Engineer: The target is a bacterial short-chain dehydrogenase/reductase (SDR): MSNLSGKVAVVTGGGSGVGKAVAALFLKQGAKVVIAGRDAAKLQAAAAELAGGDSLRAVPTDVTDAAQCQTLIQKATEAFGRVDILVNNAGTNIKARTFRELTPDSWDKMIRANMDGAFYCTRAVLTQMLERRDGVIVNVVSVAGKRANPLGGAAYVAAKFGMGAIGLVLANEEKDSGVRVSNIYPGEIDTPILAQRPRPVTDDQRATILKPEDVAEAVAFVAALPARVSIPELVIKPTVQQYF

The starting nanobody, numbered sequentially along its chain, is: QVQLQESGGGLVQPGGSLRLSCAASGFTVGSAHMSWVRQAPGEGREWVSYIELNSDRTYYADSVKGRFTIARDNVKNTLYLLMDSLKSDDTAVYYCARYTFRNIGGWIRLVKTVWGQGTQVTVSS

This is the structural model for those sequences.
């Protein structure tokens, strides 16, 4: 397992859940990390927890705003000289998610947060990665982006399929440029996004589902691979969860 | 000068309760981001709970969610950790911490942390 010493990473959705776990593991492996999220107070709490010193910066960022994604990458580059790794992890869901409950507004919100945000951040970082002929983009998608299932709701599922498609297209377009794109498709994870479910997860179910740290290990593994190796898609799920 | 003094630790049986206090001087607890952090024997420090400036939001480690509550009293200038349903795994020295963040040009930087001396909590049957 190679470490990430000397690497600079940007992690969206880095104030909680999987994004915070990724930031923690990247710091432990010697990376410099910028965490991004909409909520400045949540980022401050994460920064206190992560205790990353000069290796950690936090930037309040709404990834649904393309200009803010540009600013995020600019600030990361100013702080640490470059961005080697982008982890597109920001995302959300909603309780009223059945097709009958979805509205144009709630649909647009899901598309912007879960798909467009990854596109905007990727667009912001891509020029410098192409110029260096080196860079890794990791999309934290979901099994909801591989198999349609009512549990996620149509808007979330559509956004995650779209996020996955964008990543695969970019990986193919840039196969000769030194930029690598990997989609991680986690199954069920014990994170704050579970609070958005119509039915809460039980304590027994929490004992068998993924922890954020499990997903962070997959992200770090992919990010640390030598330049000749690419993993376009990786599914990681609770052992007991049916995939098919 | 900023100082923090923890108290309220002790020996308690599993399932029991304790309230830790962190008396602050040199600043107002309502004006600071603060946390409780614990250190078990032979282990590194583990973040436990965090309260933001103005007491609007609180955060907890998964290991203590639903059992611990962070709170403060601006009149007494004291931070509290209310601990219920204590387990042997909660045995540790508990520290309070005060954080100074700077937000310049859209950056959030943790620039200083002040620690107290700690108070021992022992949970044993």
């Amino acid at each position: 397992m190679s470490n990430l010493s000397g690497k600079v990473a940007v992690v969206t959705g880095g104030g909680s859940g999987v994004g915070k776990a990724v930031a923690a593991l990247f710091l432990k492996q010697g990376a410099k990390v910028v965490i991004a999220g909409r909520d400045a107070a949540k980022l401050q709490a994460a920064a206190a927890e992560l205790a990353g010193g000069d290796s950690l910066r936090a930037v309040p960022t709404d990834v649904t705003d393309a200009a803010q994604c540009q600013t995020l990458i600019q600030k990361a580059t100013e702080a640490f000289g470059r961005v080697d790794i982008l982890v597109n992890n920001a995302g959300t869901n909603i309780k009223a998610r059945t097709f009958r409950e979805l509205t144009p507004d709630s649909w647009d919100k899901m598309i912007r947060a879960n798909m467009d945000g990854a596109f905007y951040c990727t667009r912001a970082v891509l020029t410098q990665m192409l110029e260096r002929r080196d860079g890794v983009i990791v999309n934290v998608v979901s099994v909801a982006g591989k198999r349609a299932n009512p549990l996620g709701g149509a808007a979330y599922v559509a956004a995650k399929f779209g996020m996955g498609a964008i990543g695969l297209v970019l990986a193919n377009e840039e196969k000769d440029s030194g930029v690598r794109v990997s989609n991680i498709y986690p199954g069920e994870i014990d994170t704050p996004i579970l609070a958005q479910r119509p039915r809460p997860v039980t304590d027994d179910q929490r004992a068998t589902i993924l922890k954020p740290e499990d997903v962070a290990e997959a992200v770090a593994f992919v990010a640390a691979l030598p330049a000749r190796v690419s993993i376009p898609e990786l599914v990681i799920k609770p052992t007991v969860q049916q995939y098919f | 000068q900023v100082q923090l003094q923890e108290s309220g630790g002790g020996l308690v049986q599993p399932g029991g309760s304790l309230r830790l206090s962190c008396a602050a001087s040199g600043f107002t607890v309502g004006s600071a981001h603060m946390s409780w952090v614990r250190q078990a024997p032979g282990e590194g420090r583990e973040w436990v709970s965090y309260i933001e400036l103005n007491s609007d939001r609180t955060y907890y480690a998964d290991s203590v969610k639903g059992r611990f509550t962070i709170a403060r009293d601006n009149v007494k200038n004291t931070l509290y950790l209310l601990m219920d349903s204590l387990k042997s795994d909660d045995t540790a020295v508990y520290y309070c911490a005060r954080y100074t963040f700077r937000n310049i040009g859209g950056w959030i930087r943790l620039v200083k942390t002040v620690w107290g001396q700690g108070t021992q909590v022992t949970v044993s049957s």

Analyst: Every structure and every effect on binding here is computed, not measured.

Engineer: What do p.Glu52Tyr and p.Tyr99Phe do to the binder?

Analyst: Predicted binding is weaker. In CDR2, Glu52 only grazes target Ala41, whereas tyrosine hydrogen-bonds to its backbone and reaches Ala45. In CDR3, Phe99 keeps tyrosine's contact with target Ala48. These contacts don't explain the loss.

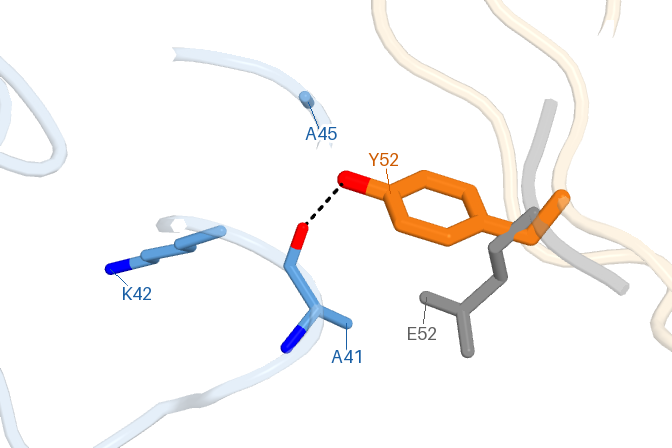
The p.Glu52Tyr edit beside target Ala41, Lys42 and Ala45, with the old side chain gray, the new orange and target residues blue. Each close-up shows one of several predicted models, with close polar atoms joined by dashes; the text counts only contacts that most of the models share.

Engineer: And p.Ile108Ala with p.Arg109Ser, in CDR3?

Analyst: That candidate ranks far lower, with no reliable bound structure. Ile108 shares a backbone hydrogen bond with target Ala58 and nestles among Ala40, Leu43, Gln44 and Pro60, while Arg109 lies against target Arg57. Shortening both probably removes too much buried surface.

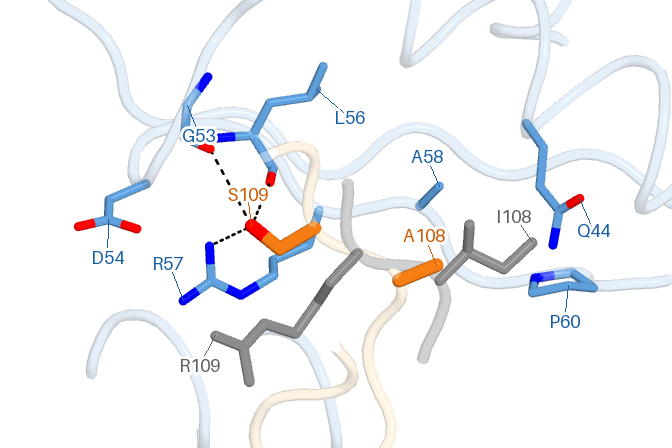
The p.Ile108Ala and p.Arg109Ser edits near target Arg57, Ala58 and Pro60.

Engineer: What about p.Arg109Gln alone?

Analyst: Predicted binding is stronger, and this becomes the parent sequence. Arginine puts a positive charge beside target Arg57. Neutral glutamine keeps that contact, probably relieves the repulsion, and hydrogen-bonds to target Asp54.

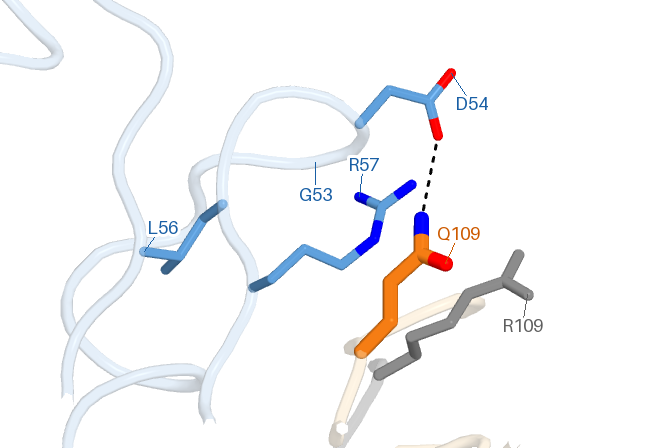
The p.Arg109Gln edit beside target Asp54 and Arg57.

Engineer: How do p.Tyr50Trp and p.Tyr99Arg fare?

Analyst: They rank far lower, and the binder cannot be placed with confidence. Both tyrosines touch target Ala48, and Tyr50 in CDR2 also covers Ala45. This small nonpolar patch of helix may tolerate extra bulk or charge poorly.

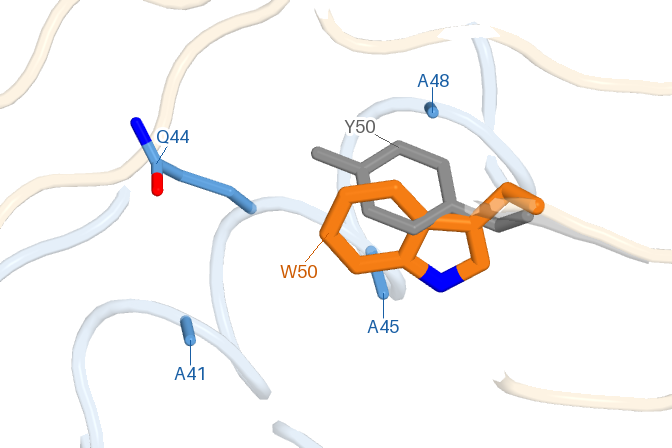
The p.Tyr50Trp edit, laid onto the parent's pose, near target Ala45 and Ala48.

Engineer: What happens with p.Trp107Asp and p.Ile108Glu?

Analyst: Predicted binding is much weaker, without a dependable pose. Trp107 lies against target Arg57, Lys75 and Ala79, and Ile108 against Gln44, Ala58 and Pro60. Despite the positive charges nearby, acids probably cost too much to bury here.

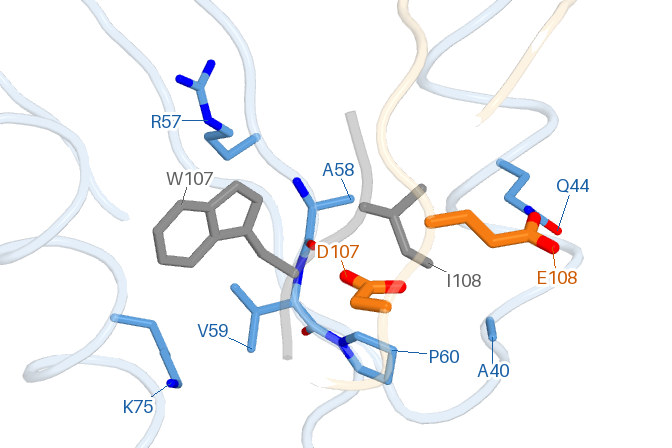
The p.Trp107Asp and p.Ile108Glu edits, laid onto the parent's pose, near target Arg57, Pro60 and Lys75.

Engineer: And p.Tyr50Phe with p.Trp107Ile?

Analyst: This candidate ranks far higher and becomes the parent sequence. Phe50 keeps target Ala45 and Ala48 and adds Gln44, to which binder His33 now hydrogen-bonds. Ile107 gives up target Ala79 but retains Arg57 and Lys75, perhaps fitting their hydrocarbon stems better. Neither edit can be credited alone.

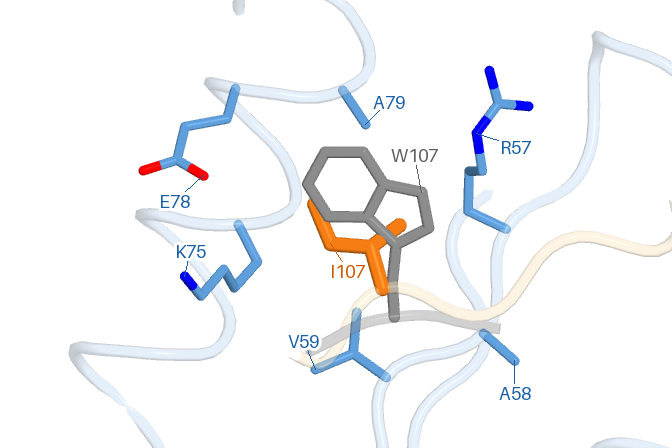
The p.Trp107Ile edit near target Arg57, Lys75 and Ala79.

Engineer: What about p.Phe101Ala and p.Gly105Asp?

Analyst: The pair is predicted to weaken binding. Ala101 scarcely reaches target Gln44, which the ring covered, while Asp105 preserves the backbone hydrogen bond to target Lys75. Losing the ring may be the cost, even though binder Leu110 gains contacts along that helix.

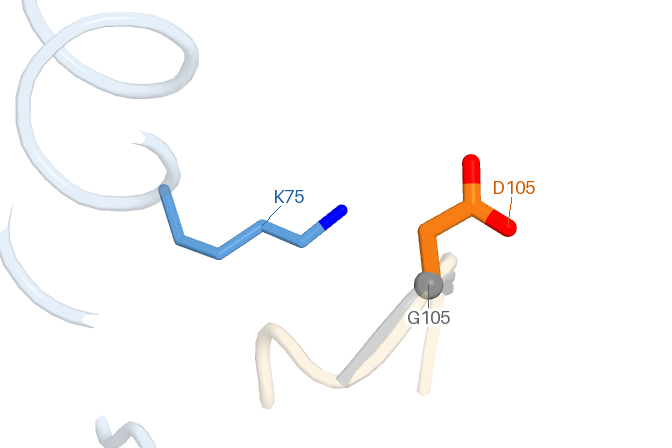
The p.Gly105Asp edit beside target Lys75.

Engineer: How do p.Ile107Lys and p.Ile108Glu compare?

Analyst: They rank far lower, and no trustworthy complex emerges. Lysine would bring positive charge toward target Arg57 and Lys75, and glutamate would face nonpolar Ala58 and Pro60. Both plausibly fit worse than isoleucine.

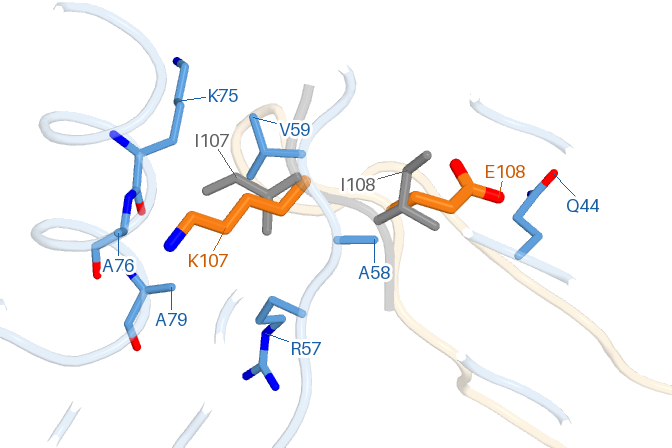
The p.Ile107Lys and p.Ile108Glu edits, laid onto the parent's pose, near target Arg57, Ala58 and Lys75.

Engineer: And p.Tyr99Trp with p.Ile108Val?

Analyst: Predicted binding is much weaker. Trp99 still meets target Ala48. Val108 keeps the backbone bond to target Ala58 but falls short of Pro60, and binder His33 and Phe50 lose packing against target Gln44. Isoleucine's extra carbon may matter, though tryptophan could also contribute.

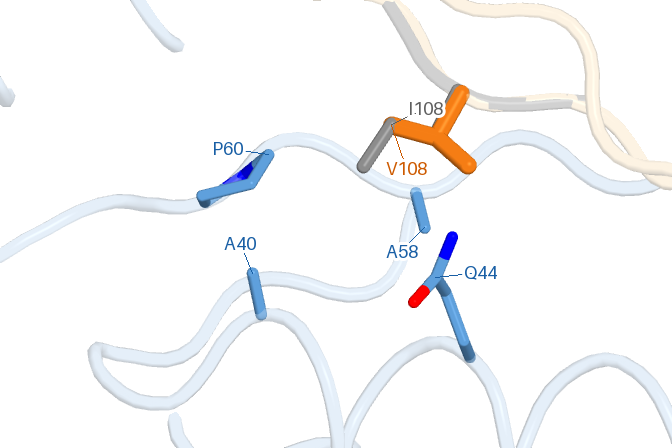
The p.Ile108Val edit near target Ala58 and Pro60.

Engineer: What does p.Arg57Lys do in the binder's CDR2?

Analyst: Predicted binding is essentially unchanged, so the parent sequence stays. Either side chain forms a salt bridge with target Asp39, suggesting that the positive charge is what counts.

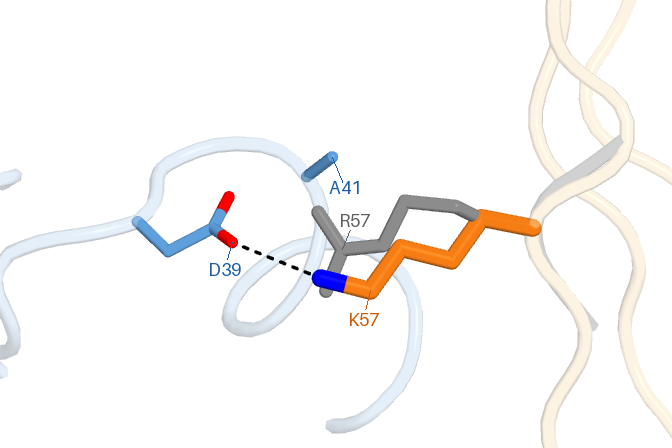
The p.Arg57Lys edit beside target Asp39 and Ala41.

Engineer: And p.Ile108Asn?

Analyst: It ranks far lower. The backbone bond to target Ala58 survives, but contact with Pro60 goes. Asparagine is similar in size yet polar, so this single edit points to a need for hydrophobic packing.

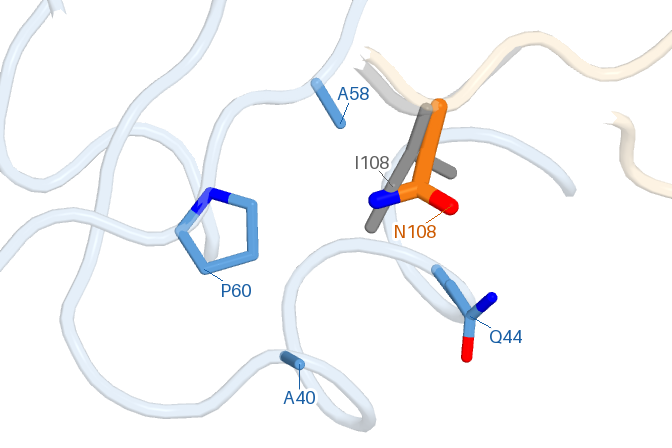
The p.Ile108Asn edit near target Ala58 and Pro60.

Engineer: What about p.Tyr59Asp with p.Tyr99Trp?

Analyst: They are predicted to weaken binding greatly. Tyr59 rests on target Lys42 and Ala45, whereas aspartate finds no lasting contact. Trp99 keeps target Ala48, but binder His33 loses its hydrogen bond. The missing ring is a plausible cause, although both candidates carrying Trp99 fare badly.

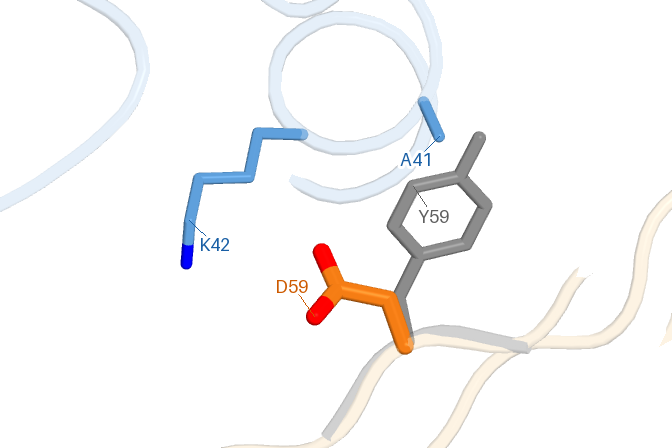
The p.Tyr59Asp edit near target Ala41 and Lys42, with the old binder laid onto the new pose.

Engineer: How do p.Phe50Tyr and p.Ile107His fare?

Analyst: The candidate ranks far lower. Both positions keep their neighbors, and His107 adds target Ala79, but binder His33 loses target Gln44 and binder Glu52 loses Ala41. A polar ring may suit position 107 poorly, though the edits aren't separated.

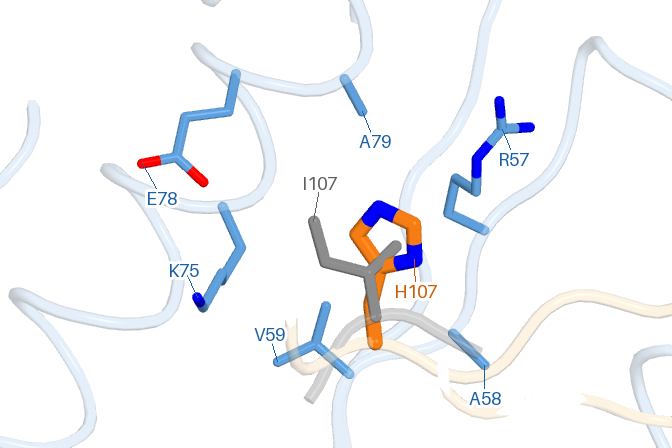
The p.Ile107His edit near target Arg57, Lys75 and Ala79.

Engineer: And p.Ile108Gly?

Analyst: Predicted binding is much weaker, and the binder's placement is uncertain. Glycine has no side chain to set against target Ala58 and Pro60, and its flexibility may loosen the backbone pairing.

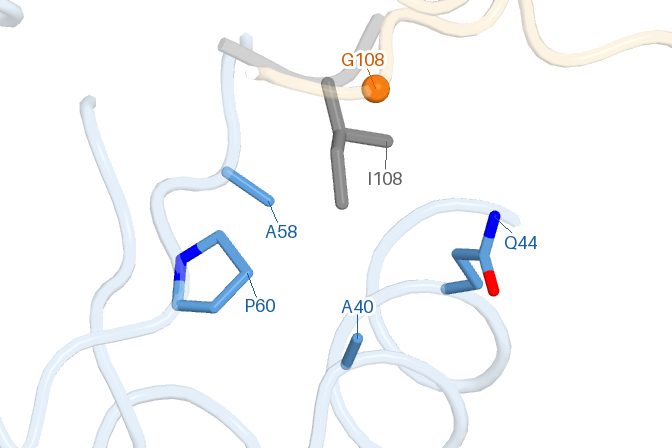
The p.Ile108Gly edit, laid onto the parent's pose, near target Ala58 and Pro60.

Engineer: What about p.His33Ala, in CDR1, with p.Phe50Tyr?

Analyst: Predicted binding is stronger, and both edits enter the parent sequence. Ala33 gives up the hydrogen bond to target Gln44, and Tyr50 also leaves Gln44 while keeping Ala45 and Ala48. These losses don't explain the gain. Tyr50 is evidently acceptable here, which casts more suspicion on His107 in the earlier pairing.

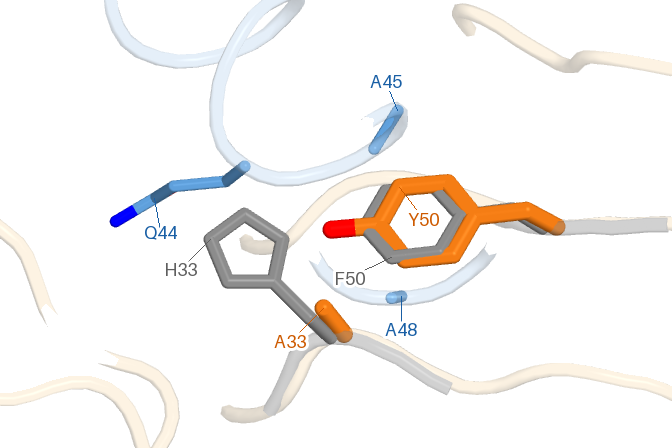
The p.His33Ala and p.Phe50Tyr edits near target Gln44, Ala45 and Ala48.

Engineer: And p.Glu52Phe with p.Gly106Phe?

Analyst: That candidate ranks lower. Phe52 adds target Ala45 to Ala41, while position 106 still only skims the target. Binder Tyr50 loses target Ala48, and Tyr59 loses Lys42 and Ala45, so the added bulk may displace useful contacts.

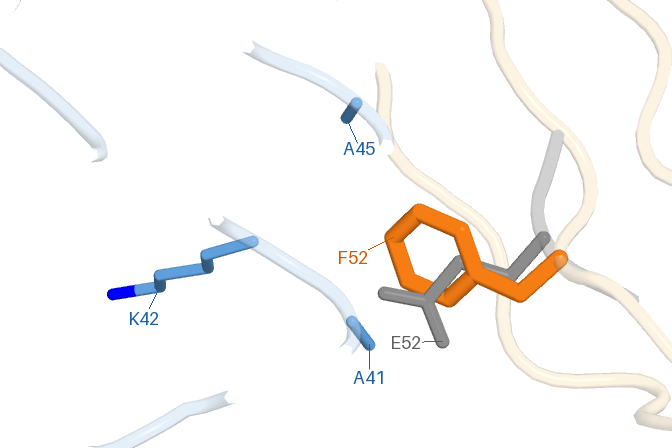
The p.Glu52Phe edit near target Ala41, Lys42 and Ala45.

Engineer: What does p.Glu52Arg do?

Analyst: It is predicted to weaken binding. Either residue touches target Ala41, so the contacts offer little explanation. Reversing the charge near target Lys42 may be unfavorable.

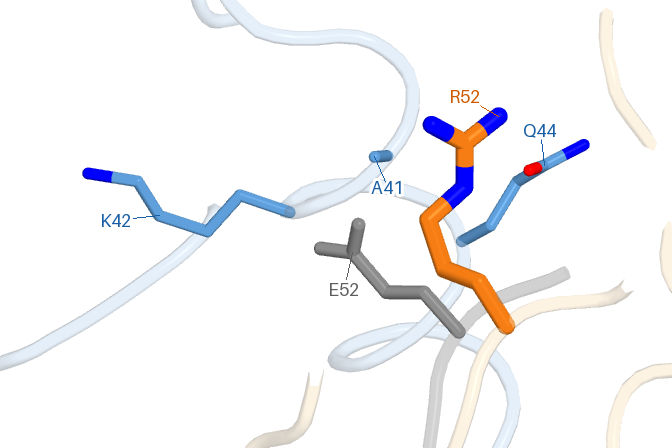
The p.Glu52Arg edit near target Ala41, Lys42 and Gln44.

Engineer: Which candidate ranks highest overall?

Analyst: The one carrying p.His33Ala, p.Trp107Ile and p.Arg109Gln, with position 50 back to tyrosine. Its modelled interface is confident, and predicted binding is much stronger than at the start. Its sequence is: QVQLQESGGGLVQPGGSLRLSCAASGFTVGSAAMSWVRQAPGEGREWVSYIELNSDRTYYADSVKGRFTIARDNVKNTLYLLMDSLKSDDTAVYYCARYTFRNIGGIIQLVKTVWGQGTQVTVSS

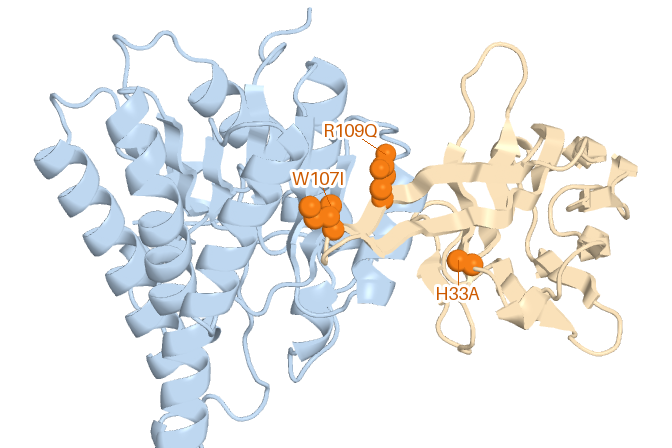
The final complex, with the target pale blue, the binder pale orange and side chains that differ from the start as orange spheres.

Engineer: What does this target want from a binder?

Analyst: In CDR3, the predictions favor isoleucine at 108, bonded through its backbone to target Ala58 and reaching Pro60. Beside it, they favor an aliphatic residue at 107 against target Arg57 and Lys75, and neutral, polar Gln109 bonding to target Asp54.

Along the target helix from Lys42 to Glu49, they favor a cover of binder aromatics: Trp47, tyrosine or phenylalanine at 50, Tyr59, Tyr99 and Phe101. Evidence for these comes from contacts and paired edits only. Binder position 57 takes either arginine or lysine opposite target Asp39, and position 33 can be small.

They disfavor shrinking binder position 108 or making it polar, placing positive charge beside target Arg57, and replacing binder Glu52 with arginine. Less certainly, they also disfavor charge or histidine at 107, aromatics at 52, and tryptophan at 50 or 99.